Computed effects of side-chain edits in a nanobody modelled on a fungal glutaredoxin domain

A single aspartate, directly after a cysteine near the end of the chain, is the most distinctive residue of the site considered here, because the helical surface around it is otherwise largely greasy or basic. The target is a glutaredoxin domain-containing protein from a fungus (Fungi incertae sedis), and the sequence used may be one domain of a longer protein. Glutaredoxins are small proteins that typically use glutathione to reduce disulfides.

Target, glutaredoxin domain: MPVKKLLLDLIQKNSTMVFSKSYCPFCNTAKKALSQHKYDFKALELDLEPNGDKIQAQLQALTGQTTVPNIFINQKHIGGCDALLKKLSLENV

The binder was a nanobody of 115 residues, numbered sequentially along the chain rather than by an antibody scheme.

Starting binder, nanobody: EVQLVESGGGLVQAGESLRLSCAASGSLSFISVMGWYRQPPGKQREGVAAIINSGNKNYAESVKGRFAISKANAKNTVYLQMNSLRPEDTAVYYCKVRDSYDIYWGQGTQVTVSS

Backbone model:
Amino acid sequence: MPVKKLLLDLIQKNSTMVFSKSYCPFCNTAKKALSQHKYDFKALELDLEPNGDKIQAQLQALTGQTTVPNIFINQKHIGGCDALLKKLSLENV
Amino acid sequence: EVQLVESGGGLVQAGESLRLSCAASGSLSFISVMGWYRQPPGKQREGVAAIINSGNKNYAESVKGRFAISKANAKNTVYLQMNSLRPEDTAVYYCKVRDSYDIYWGQGTQVTVSS
Repeated sequence: MPVKKLLLDLIQKNSTMVFSKSYCPFCNTAKKALSQHKYDFKALELDLEPNGDKIQAQLQALTGQTTVPNIFINQKHIGGCDALLKKLSLENV
Repeated sequence: EVQLVESGGGLVQAGESLRLSCAASGSLSFISVMGWYRQPPGKQREGVAAIINSGNKNYAESVKGRFAISKANAKNTVYLQMNSLRPEDTAVYYCKVRDSYDIYWGQGTQVTVSS
């Protein structure tokens, strides 16, 4: 399966999709914030994927974002940890 | 171990201003979000304003242009300047702080706006 198709399928199939690295503190902060606000999310740990570097390159091509976490909610690119925290900042916990 | 102390609430007339302060103390780690929520009488708590460590700010639509959030990092203190107050701004205002491990809430300060 082409990396681009896999990427787009993950975004389409999941209401919240997090492209992450398992060791990244900002990624863990983003996941904790999503859980605290009762979001169902899926995470793909790019550092643990055989094609992680290719997936991250496709994310950059699609979104312009080079960093993790790289977050999609309802198929819309939200951005990274800062953008997520801003989006959630006025929601009830 | 972490304490949030709000101040600056009170009774004011419509159109007047108040400034709320919230000082955070204790064993806090890296603070990523500071903000204000309010609970109007008989209603659910709602978000009012937040400031992210990056300096980005977020406001509820009902307060945009009237309220301003700011912070003093050296004091772990967040402020809410509330201008052009209206009776519907009447609520208990709660400070919120998110650090690396948890979310903390203050005890609340009453703001009452009479017509």

The aspartate is target Asp82. Around it lie target Phe26, Thr29, Lys32, Ala33, Gln36, Leu85 and Lys86, followed by the tail from Ser89 to Val93. In the starting model, binder Ser54 and Asn56 in CDR2 hydrogen-bonded to Asp82, binder Val33 and Ile52 packed against Leu85, and binder Tyr37 and Asn58 held the tail region. CDR3 reached Lys32, Ala33 and Gln36. Structures and effects alike were computed, not measured: each effect came from comparing how a structure prediction model scored the interfaces. Edits were made on the best design so far, called the reference, and were kept only when the prediction improved.

The first mutant carried Tyr101Gly, in CDR3 of the binder. Its predicted binding was improved relative to the reference. Tyr101 had made a hydrogen bond to target Lys32 through its backbone only; Gly101 made one to target Gln36 instead, again through the backbone. The neighbouring binder residue Asp102 gained a salt bridge with Lys32, and this pairing of opposite charges may account for the gain. Tyr101Gly was carried forward.

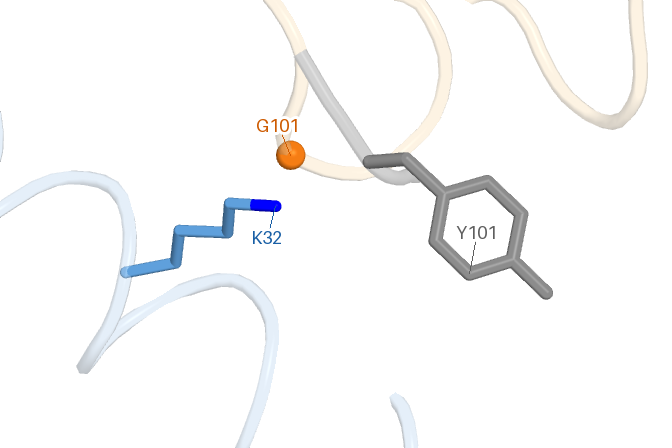
Close-up of Tyr101Gly near target Lys32, with the old binder laid onto the new pose; the old side chain is gray, the new one orange and the target's residues blue. In every panel, a dashed line is a polar contact in that particular model; the discussion ignores those that don't recur across predictions.

The next mutant combined Ile52Arg and Tyr59Val, both in CDR2. Predicted binding of the glutaredoxin deteriorated sharply after these edits, and the reference stood. Ile52 had packed on target Leu85 and Lys86, while Tyr59 only grazed target Leu90. The model gave no placement of the mutant that could be trusted, so no new contacts can be described. A positive arginine beside Lys86 would probably be repelled, but the two edits were not separated.

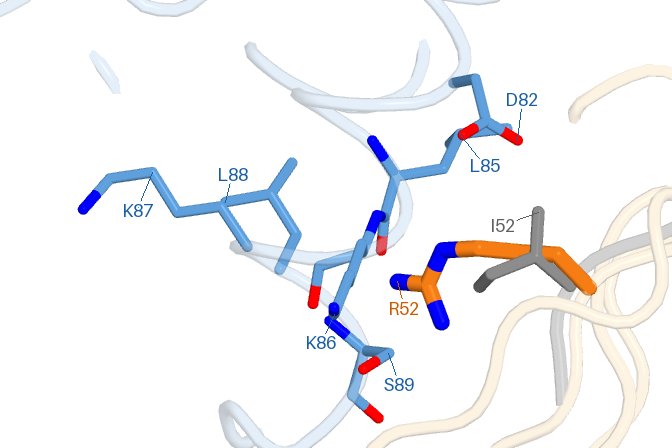
Close-up of Ile52Arg, laid onto the earlier design's pose, with target Asp82, Leu85, Lys86 and nearby residues.

Ser54Ala and Tyr59Phe, again both in CDR2, were tried together. The predicted affinity class was severely compromised, and neither edit was kept. Ser54 had hydrogen-bonded to target Asp82, and Tyr59 had made only slight contact with Leu90. No reliable pose was returned. Alanine cannot make a side-chain hydrogen bond, which would plausibly leave Asp82 less well satisfied, though the share of Tyr59Phe is unknown.

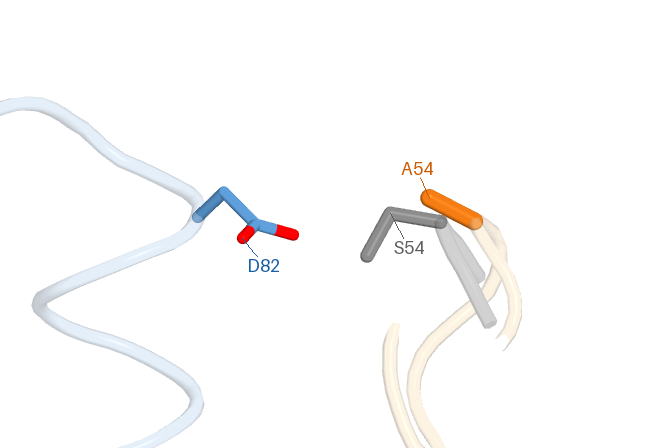
Close-up of Ser54Ala, laid onto the earlier design's pose, with target Asp82.

Asn58Asp, a single edit in CDR2, followed. For binding to the target, the predicted direction was steeply downward, and the reference was unchanged. The Asn58 side chain had hydrogen-bonded to the backbone of target Lys86 and to Ser89, and had also packed on Leu90. The mutant had no dependable pose. Aspartate is close to asparagine in size but is charged and lacks the amide, so it may not have replaced this bonding; the contacts cannot settle the point.

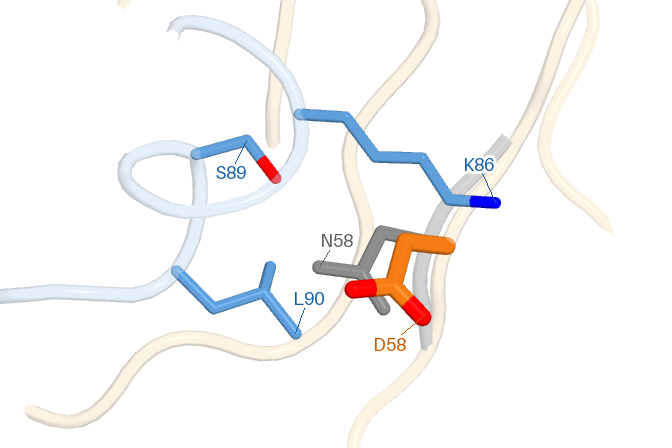
Close-up of Asn58Asp, laid onto the earlier design's pose, with target Lys86, Ser89 and Leu90.

Ala50Val altered a small CDR2 residue that packed on target Ser89. In the modelled complex, this mutant bound far less favorably than the reference, and the edit was dropped. The placement was again too uncertain to read contacts from. Valine is bulkier than alanine, so crowding against the target is a reasonable inference.

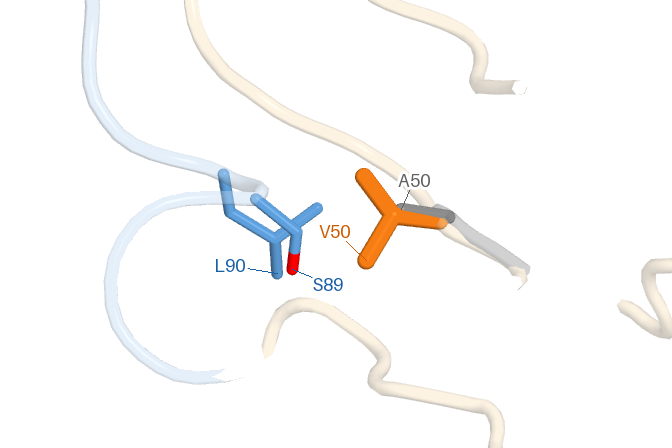
Close-up of Ala50Val, laid onto the earlier design's pose, with target Ser89 and Leu90.

The next mutant joined Lys57Thr in CDR2 with Arg98Phe in CDR3. Its predicted binding was improved relative to the reference. Residue 57 skimmed target Lys86 both before and after. Arg98 had packed on target Ala33 and Leu85 and hydrogen-bonded to Gln36 and His37; Phe98 gave up those bonds and packed on Lys32, Ala33 and Leu85. Binder Asn58 also gained packing on Lys86, while the salt bridge from binder Asp102 to Lys32 was lost. A nonpolar ring probably suits Ala33 and Leu85, but the gain belongs to the pair of edits. Both were carried forward.

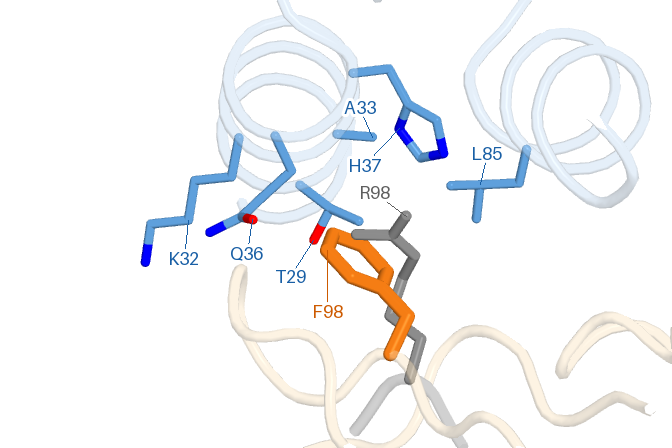
Close-up of Arg98Phe with target Lys32, Ala33, Gln36, His37, Leu85 and Thr29.

Asn56Asp placed a negative charge in CDR2. Predicted binding of the target by this mutant remained comparable, so the edit was not adopted. The hydrogen bond from Asn56 to target Asp82 disappeared, as did the one from binder Ser54. In return, Asp56 packed on target Lys86 and formed a salt bridge with it. The new attraction may have roughly offset the lost bonds.

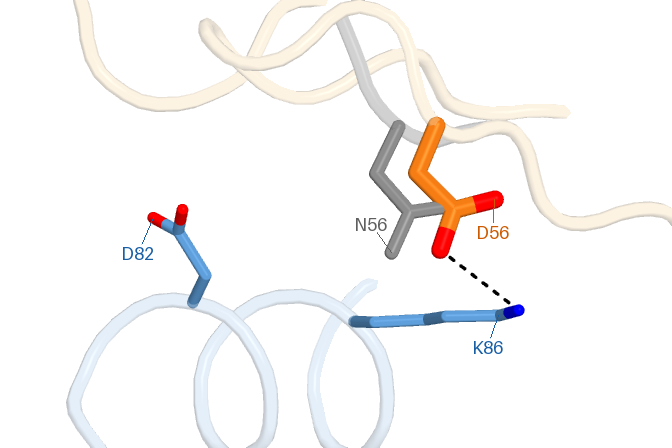
Close-up of Asn56Asp with target Asp82 and Lys86.

Asn53Tyr in CDR2 and Gly101Asp in CDR3 were introduced together. The predicted affinity class was improved, and both were carried forward. Asn53 had made no lasting contact with the target. Tyr53 packed on target Phe26, Asp82 and Leu85, and its side chain hydrogen-bonded to the backbone of Asp82. Asp101 kept the backbone hydrogen bond to Gln36 and added a salt bridge with Lys32. Binder Ile52 gained packing on Asp82, and binder Ser100 both packed on and hydrogen-bonded to Thr29. An aromatic contact and a charge pair are both plausible sources of the gain, but this mutant could not separate them.

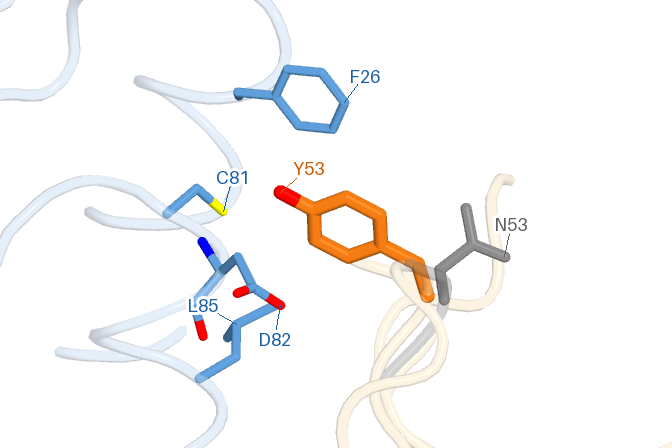
Close-up of Asn53Tyr with target Phe26, Cys81, Asp82 and Leu85.

Ser32Asn in CDR1 was paired with Asp101Gly, which restored the earlier glycine in CDR3. For binding to the target, the predicted direction was downward, and neither edit was kept. Residue 32 brushed target Thr29 and Leu85 before and after. Gly101 retained the backbone hydrogen bond to Gln36 but lost the salt bridge with Lys32. Binder Phe98 no longer packed on Lys32, and binder Ser100 lost its contacts with Thr29. Loss of the charge pair is a likely contributor, though Ser32Asn was present too.

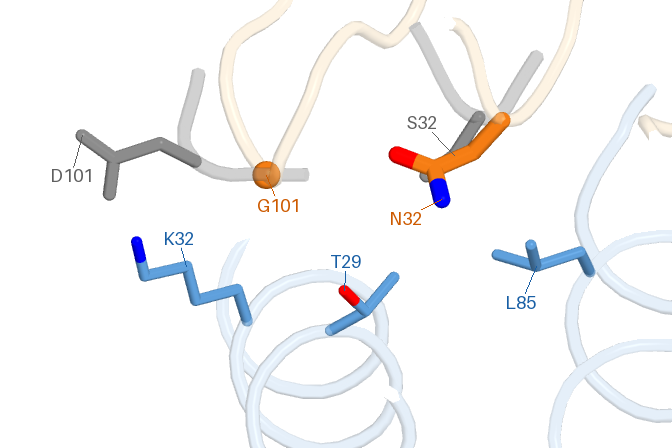
Close-up of Asp101Gly and Ser32Asn with target Thr29, Lys32 and Leu85.

Phe98Leu was tested alone in CDR3. In the modelled complex, the mutant bound less favorably than the reference, which therefore remained in place. Phe98 had packed on target Thr29, Lys32, Ala33 and Leu85, whereas Leu98 packed on Gln36 and His37. Binder Phe30 and Ser32 gained packing on Thr29 and Leu85 respectively, and binder Asp99 gained a backbone hydrogen bond to Gln36. Against this, binder Tyr53 and Ser100 lost hydrogen bonds and Ile52 lost packing on Asp82. Leucine is nonpolar but lacks the aromatic ring, which may be why it did not hold the same patch.

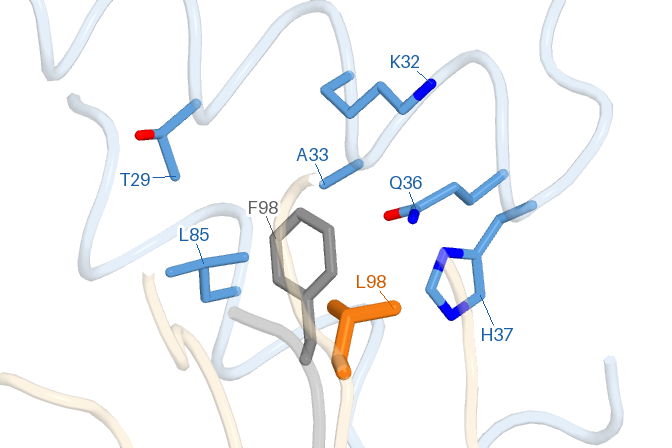
Close-up of Phe98Leu with target Thr29, Lys32, Ala33, Gln36, His37 and Leu85.

Ser54Ala and Phe98Leu were then combined. Predicted binding was weakened far more heavily relative to the reference than with Phe98Leu alone, and the mutant was set aside. Ala54 only skimmed target Asp82, and binder Asn56 also lost its hydrogen bond there. Leu98 packed on Gln36 alone. Binder Ile52 lost packing on Lys86, and Tyr53 lost its hydrogen bond to the Asp82 backbone. Since Phe98Leu was common to both mutants, the extra loss points to Ser54Ala, at least in this context, and fits the removal of a polar partner for Asp82.

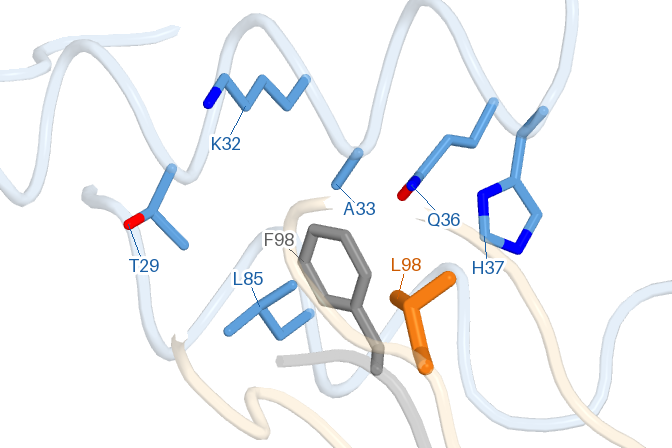
Close-up of Phe98Leu, from the mutant that also carried Ser54Ala, with target Thr29, Lys32, Ala33, Gln36, His37 and Leu85.

Tyr53Asp in CDR2 and Phe98Trp in CDR3 came next. Predicted binding of the glutaredoxin deteriorated greatly, and the reference was retained. Trp98 kept every packing contact of Phe98 and added packing on, and a hydrogen bond to, target Gln36. Asp53 had no lasting contact, and binder Ser100 lost its contacts with Thr29. A negative side chain near Asp82 would be expected to be unfavorable, but the two edits were not separated here.

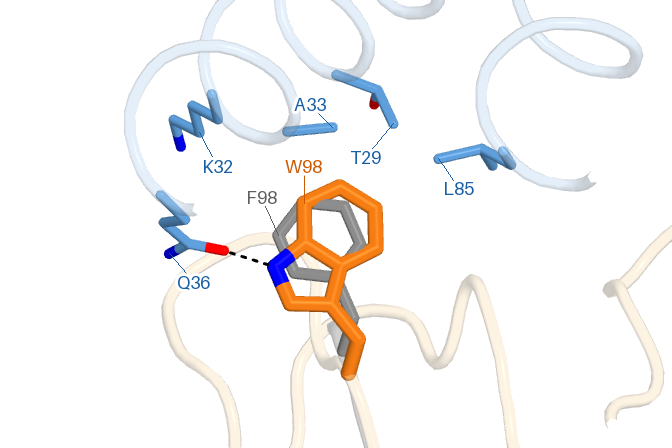
Close-up of Phe98Trp with target Thr29, Lys32, Ala33, Gln36 and Leu85.

Asn58Ile in CDR2 was joined by Asp102Leu in CDR3. The predicted affinity class was severely compromised, and neither edit was adopted. Ile58 still packed on target Lys86 and Leu90 but lost the hydrogen bonds to the Lys86 backbone and to Ser89. Residue 102 went from a slight touch on Gln36 to no steady contact, and binder Ser100 lost Thr29, despite added packing by Phe98 on Gln36 and Asp101 on Lys32. Isoleucine cannot replace the side-chain hydrogen bonds, a probable part of the loss.

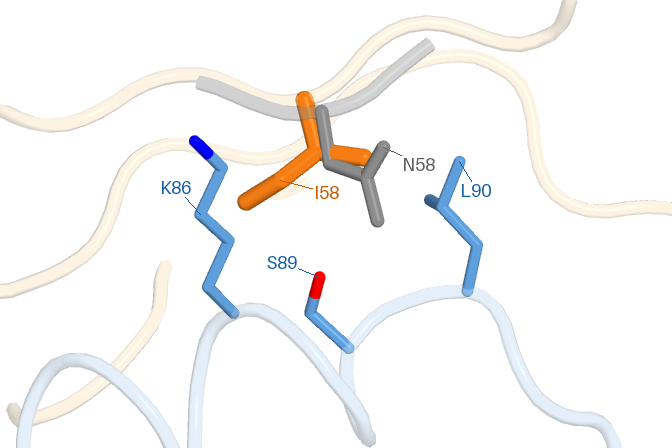
Close-up of Asn58Ile with target Lys86, Ser89 and Leu90.

Tyr53Gly removed the CDR2 tyrosine side chain on its own. For binding to the target, the predicted direction was steeply downward, and the tyrosine was kept. Packing on Phe26, Asp82 and Leu85 vanished along with the hydrogen bond to the Asp82 backbone. Binder Ile52 lost packing on Asp82, and Ser100 lost its hydrogen bond to Thr29. The likeliest reason is the missing aromatic side chain, since glycine offers nothing in its place.

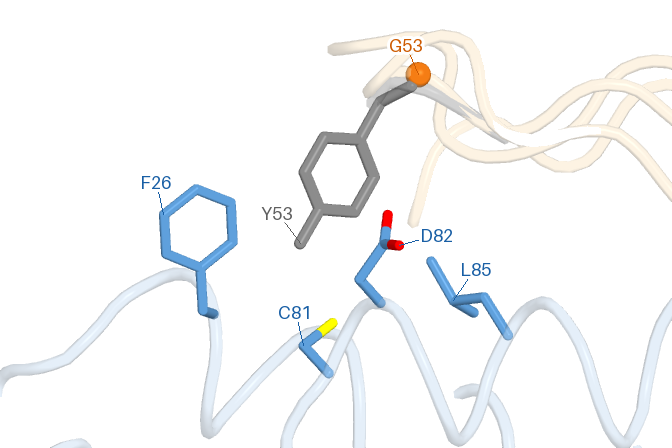
Close-up of Tyr53Gly with target Phe26, Cys81, Asp82 and Leu85.

Ile103Asn put a polar residue near the end of CDR3. In the modelled complex, the mutant bound far less favorably than the reference, and the edit was rejected. Ile103 had packed on target Gln36; Asn103 made no steady contact, and the whole pose shifted. Binder Tyr37 lost packing on Leu90 and Glu91, and Ser54 lost its hydrogen bond to Asp82. The loss of a greasy side chain may have contributed, but one contact with Gln36 does not explain so wide a change.

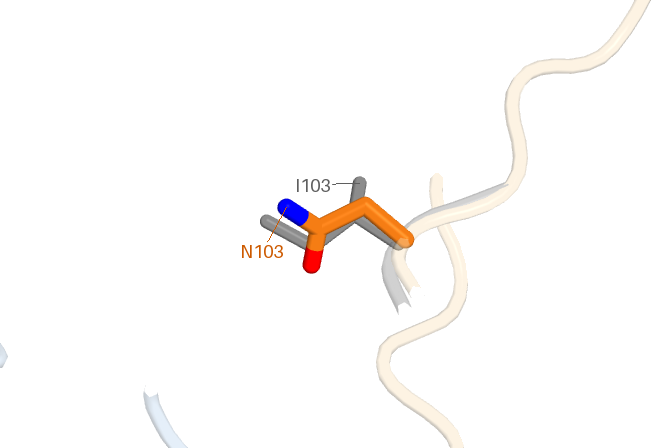
Close-up of Ile103Asn, with the old binder laid onto the new pose and no target residue near enough to be drawn.

Ile52Val and Ser54Ile changed two CDR2 positions at once. Predicted binding was heavily weakened relative to the reference, and both edits were discarded. Ile52 had packed on target Asp82, Leu85 and Lys86, and Ser54 had hydrogen-bonded to Asp82. No trustworthy pose emerged. Isoleucine at 54 cannot make the side-chain hydrogen bond, a plausible cause, but the effect of the smaller valine at 52 remains unknown.

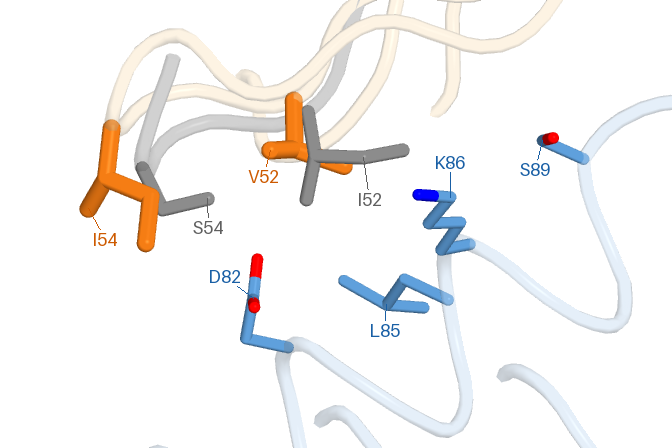
Close-up of Ile52Val and Ser54Ile, laid onto the earlier design's pose, with target Asp82, Leu85, Lys86 and Ser89.

Phe30Leu in CDR1 and Ser100Val in CDR3 were made together. Predicted binding of the target deteriorated strongly, and the reference was left as it was. Leu30 lost a faint contact with target Phe26. Val100 merely touched Thr29 and Lys32, where Ser100 had packed on Thr29 and hydrogen-bonded to it. Valine has no polar group to offer the threonine, which may explain part of the loss; the edits were not tested apart.

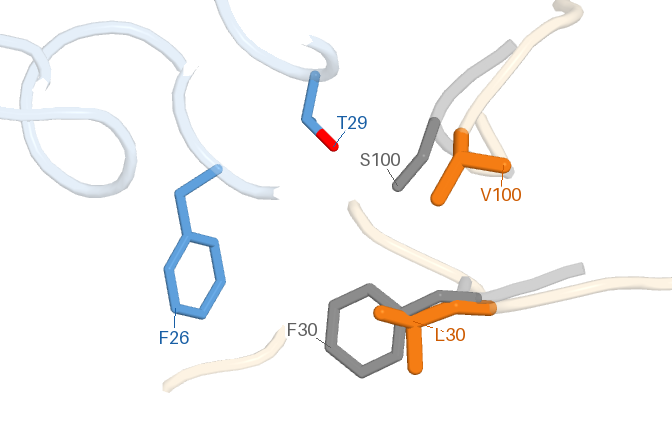
Close-up of Ser100Val and Phe30Leu with target Phe26 and Thr29.

The best design overall was therefore the mutant that introduced Asn53Tyr and Gly101Asp. Relative to the starting binder it carried Asn53Tyr, Lys57Thr, Arg98Phe and Tyr101Asp, and it was predicted to bind far better, with a confidently modelled interface.

Best design, nanobody: EVQLVESGGGLVQAGESLRLSCAASGSLSFISVMGWYRQPPGKQREGVAAIIYSGNTNYAESVKGRFAISKANAKNTVYLQMNSLRPEDTAVYYCKVFDSDDIYWGQGTQVTVSS

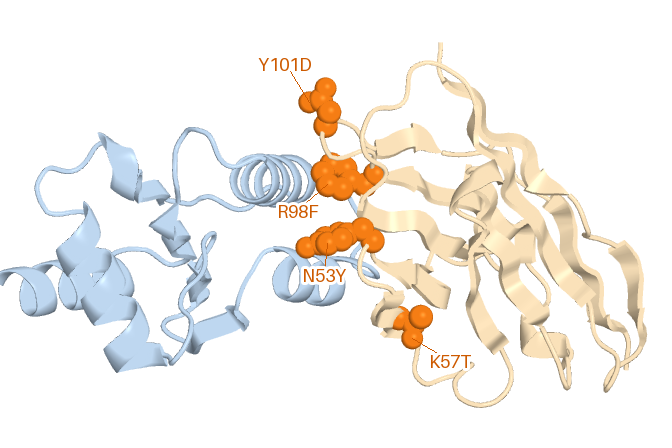
The whole final complex, with the target pale blue, the binder pale orange and the side chains that differ from the start shown as orange spheres.

Taken together, the predictions favor a binder that meets this glutaredoxin surface with a few well-matched side chains. At position 53 they favor an aromatic tyrosine against target Phe26, Asp82 and Leu85; its removal alone was very costly. At 98 they favor phenylalanine over leucine on the patch formed by Thr29, Lys32, Ala33 and Leu85, while tryptophan remains unjudged. At 101 an acid facing Lys32 looks favorable, although aspartate was never tested there alone.

Near Asp82, a small polar serine at 54 is favored over alanine or isoleucine, whereas 56 tolerated either asparagine or aspartate. Asparagine at 58 appears important for the Lys86 backbone and Ser89, and an acid there is best avoided. The predictions also favor keeping alanine at 50, where added bulk was harmful, and a greasy isoleucine at 103. Isoleucine at 52 and serine at 100 look worth keeping, but with less certainty, since their replacements were always accompanied by another edit. Binder Tyr37 and Trp105, which contact the target's tail, were never varied, so their importance is still an open question.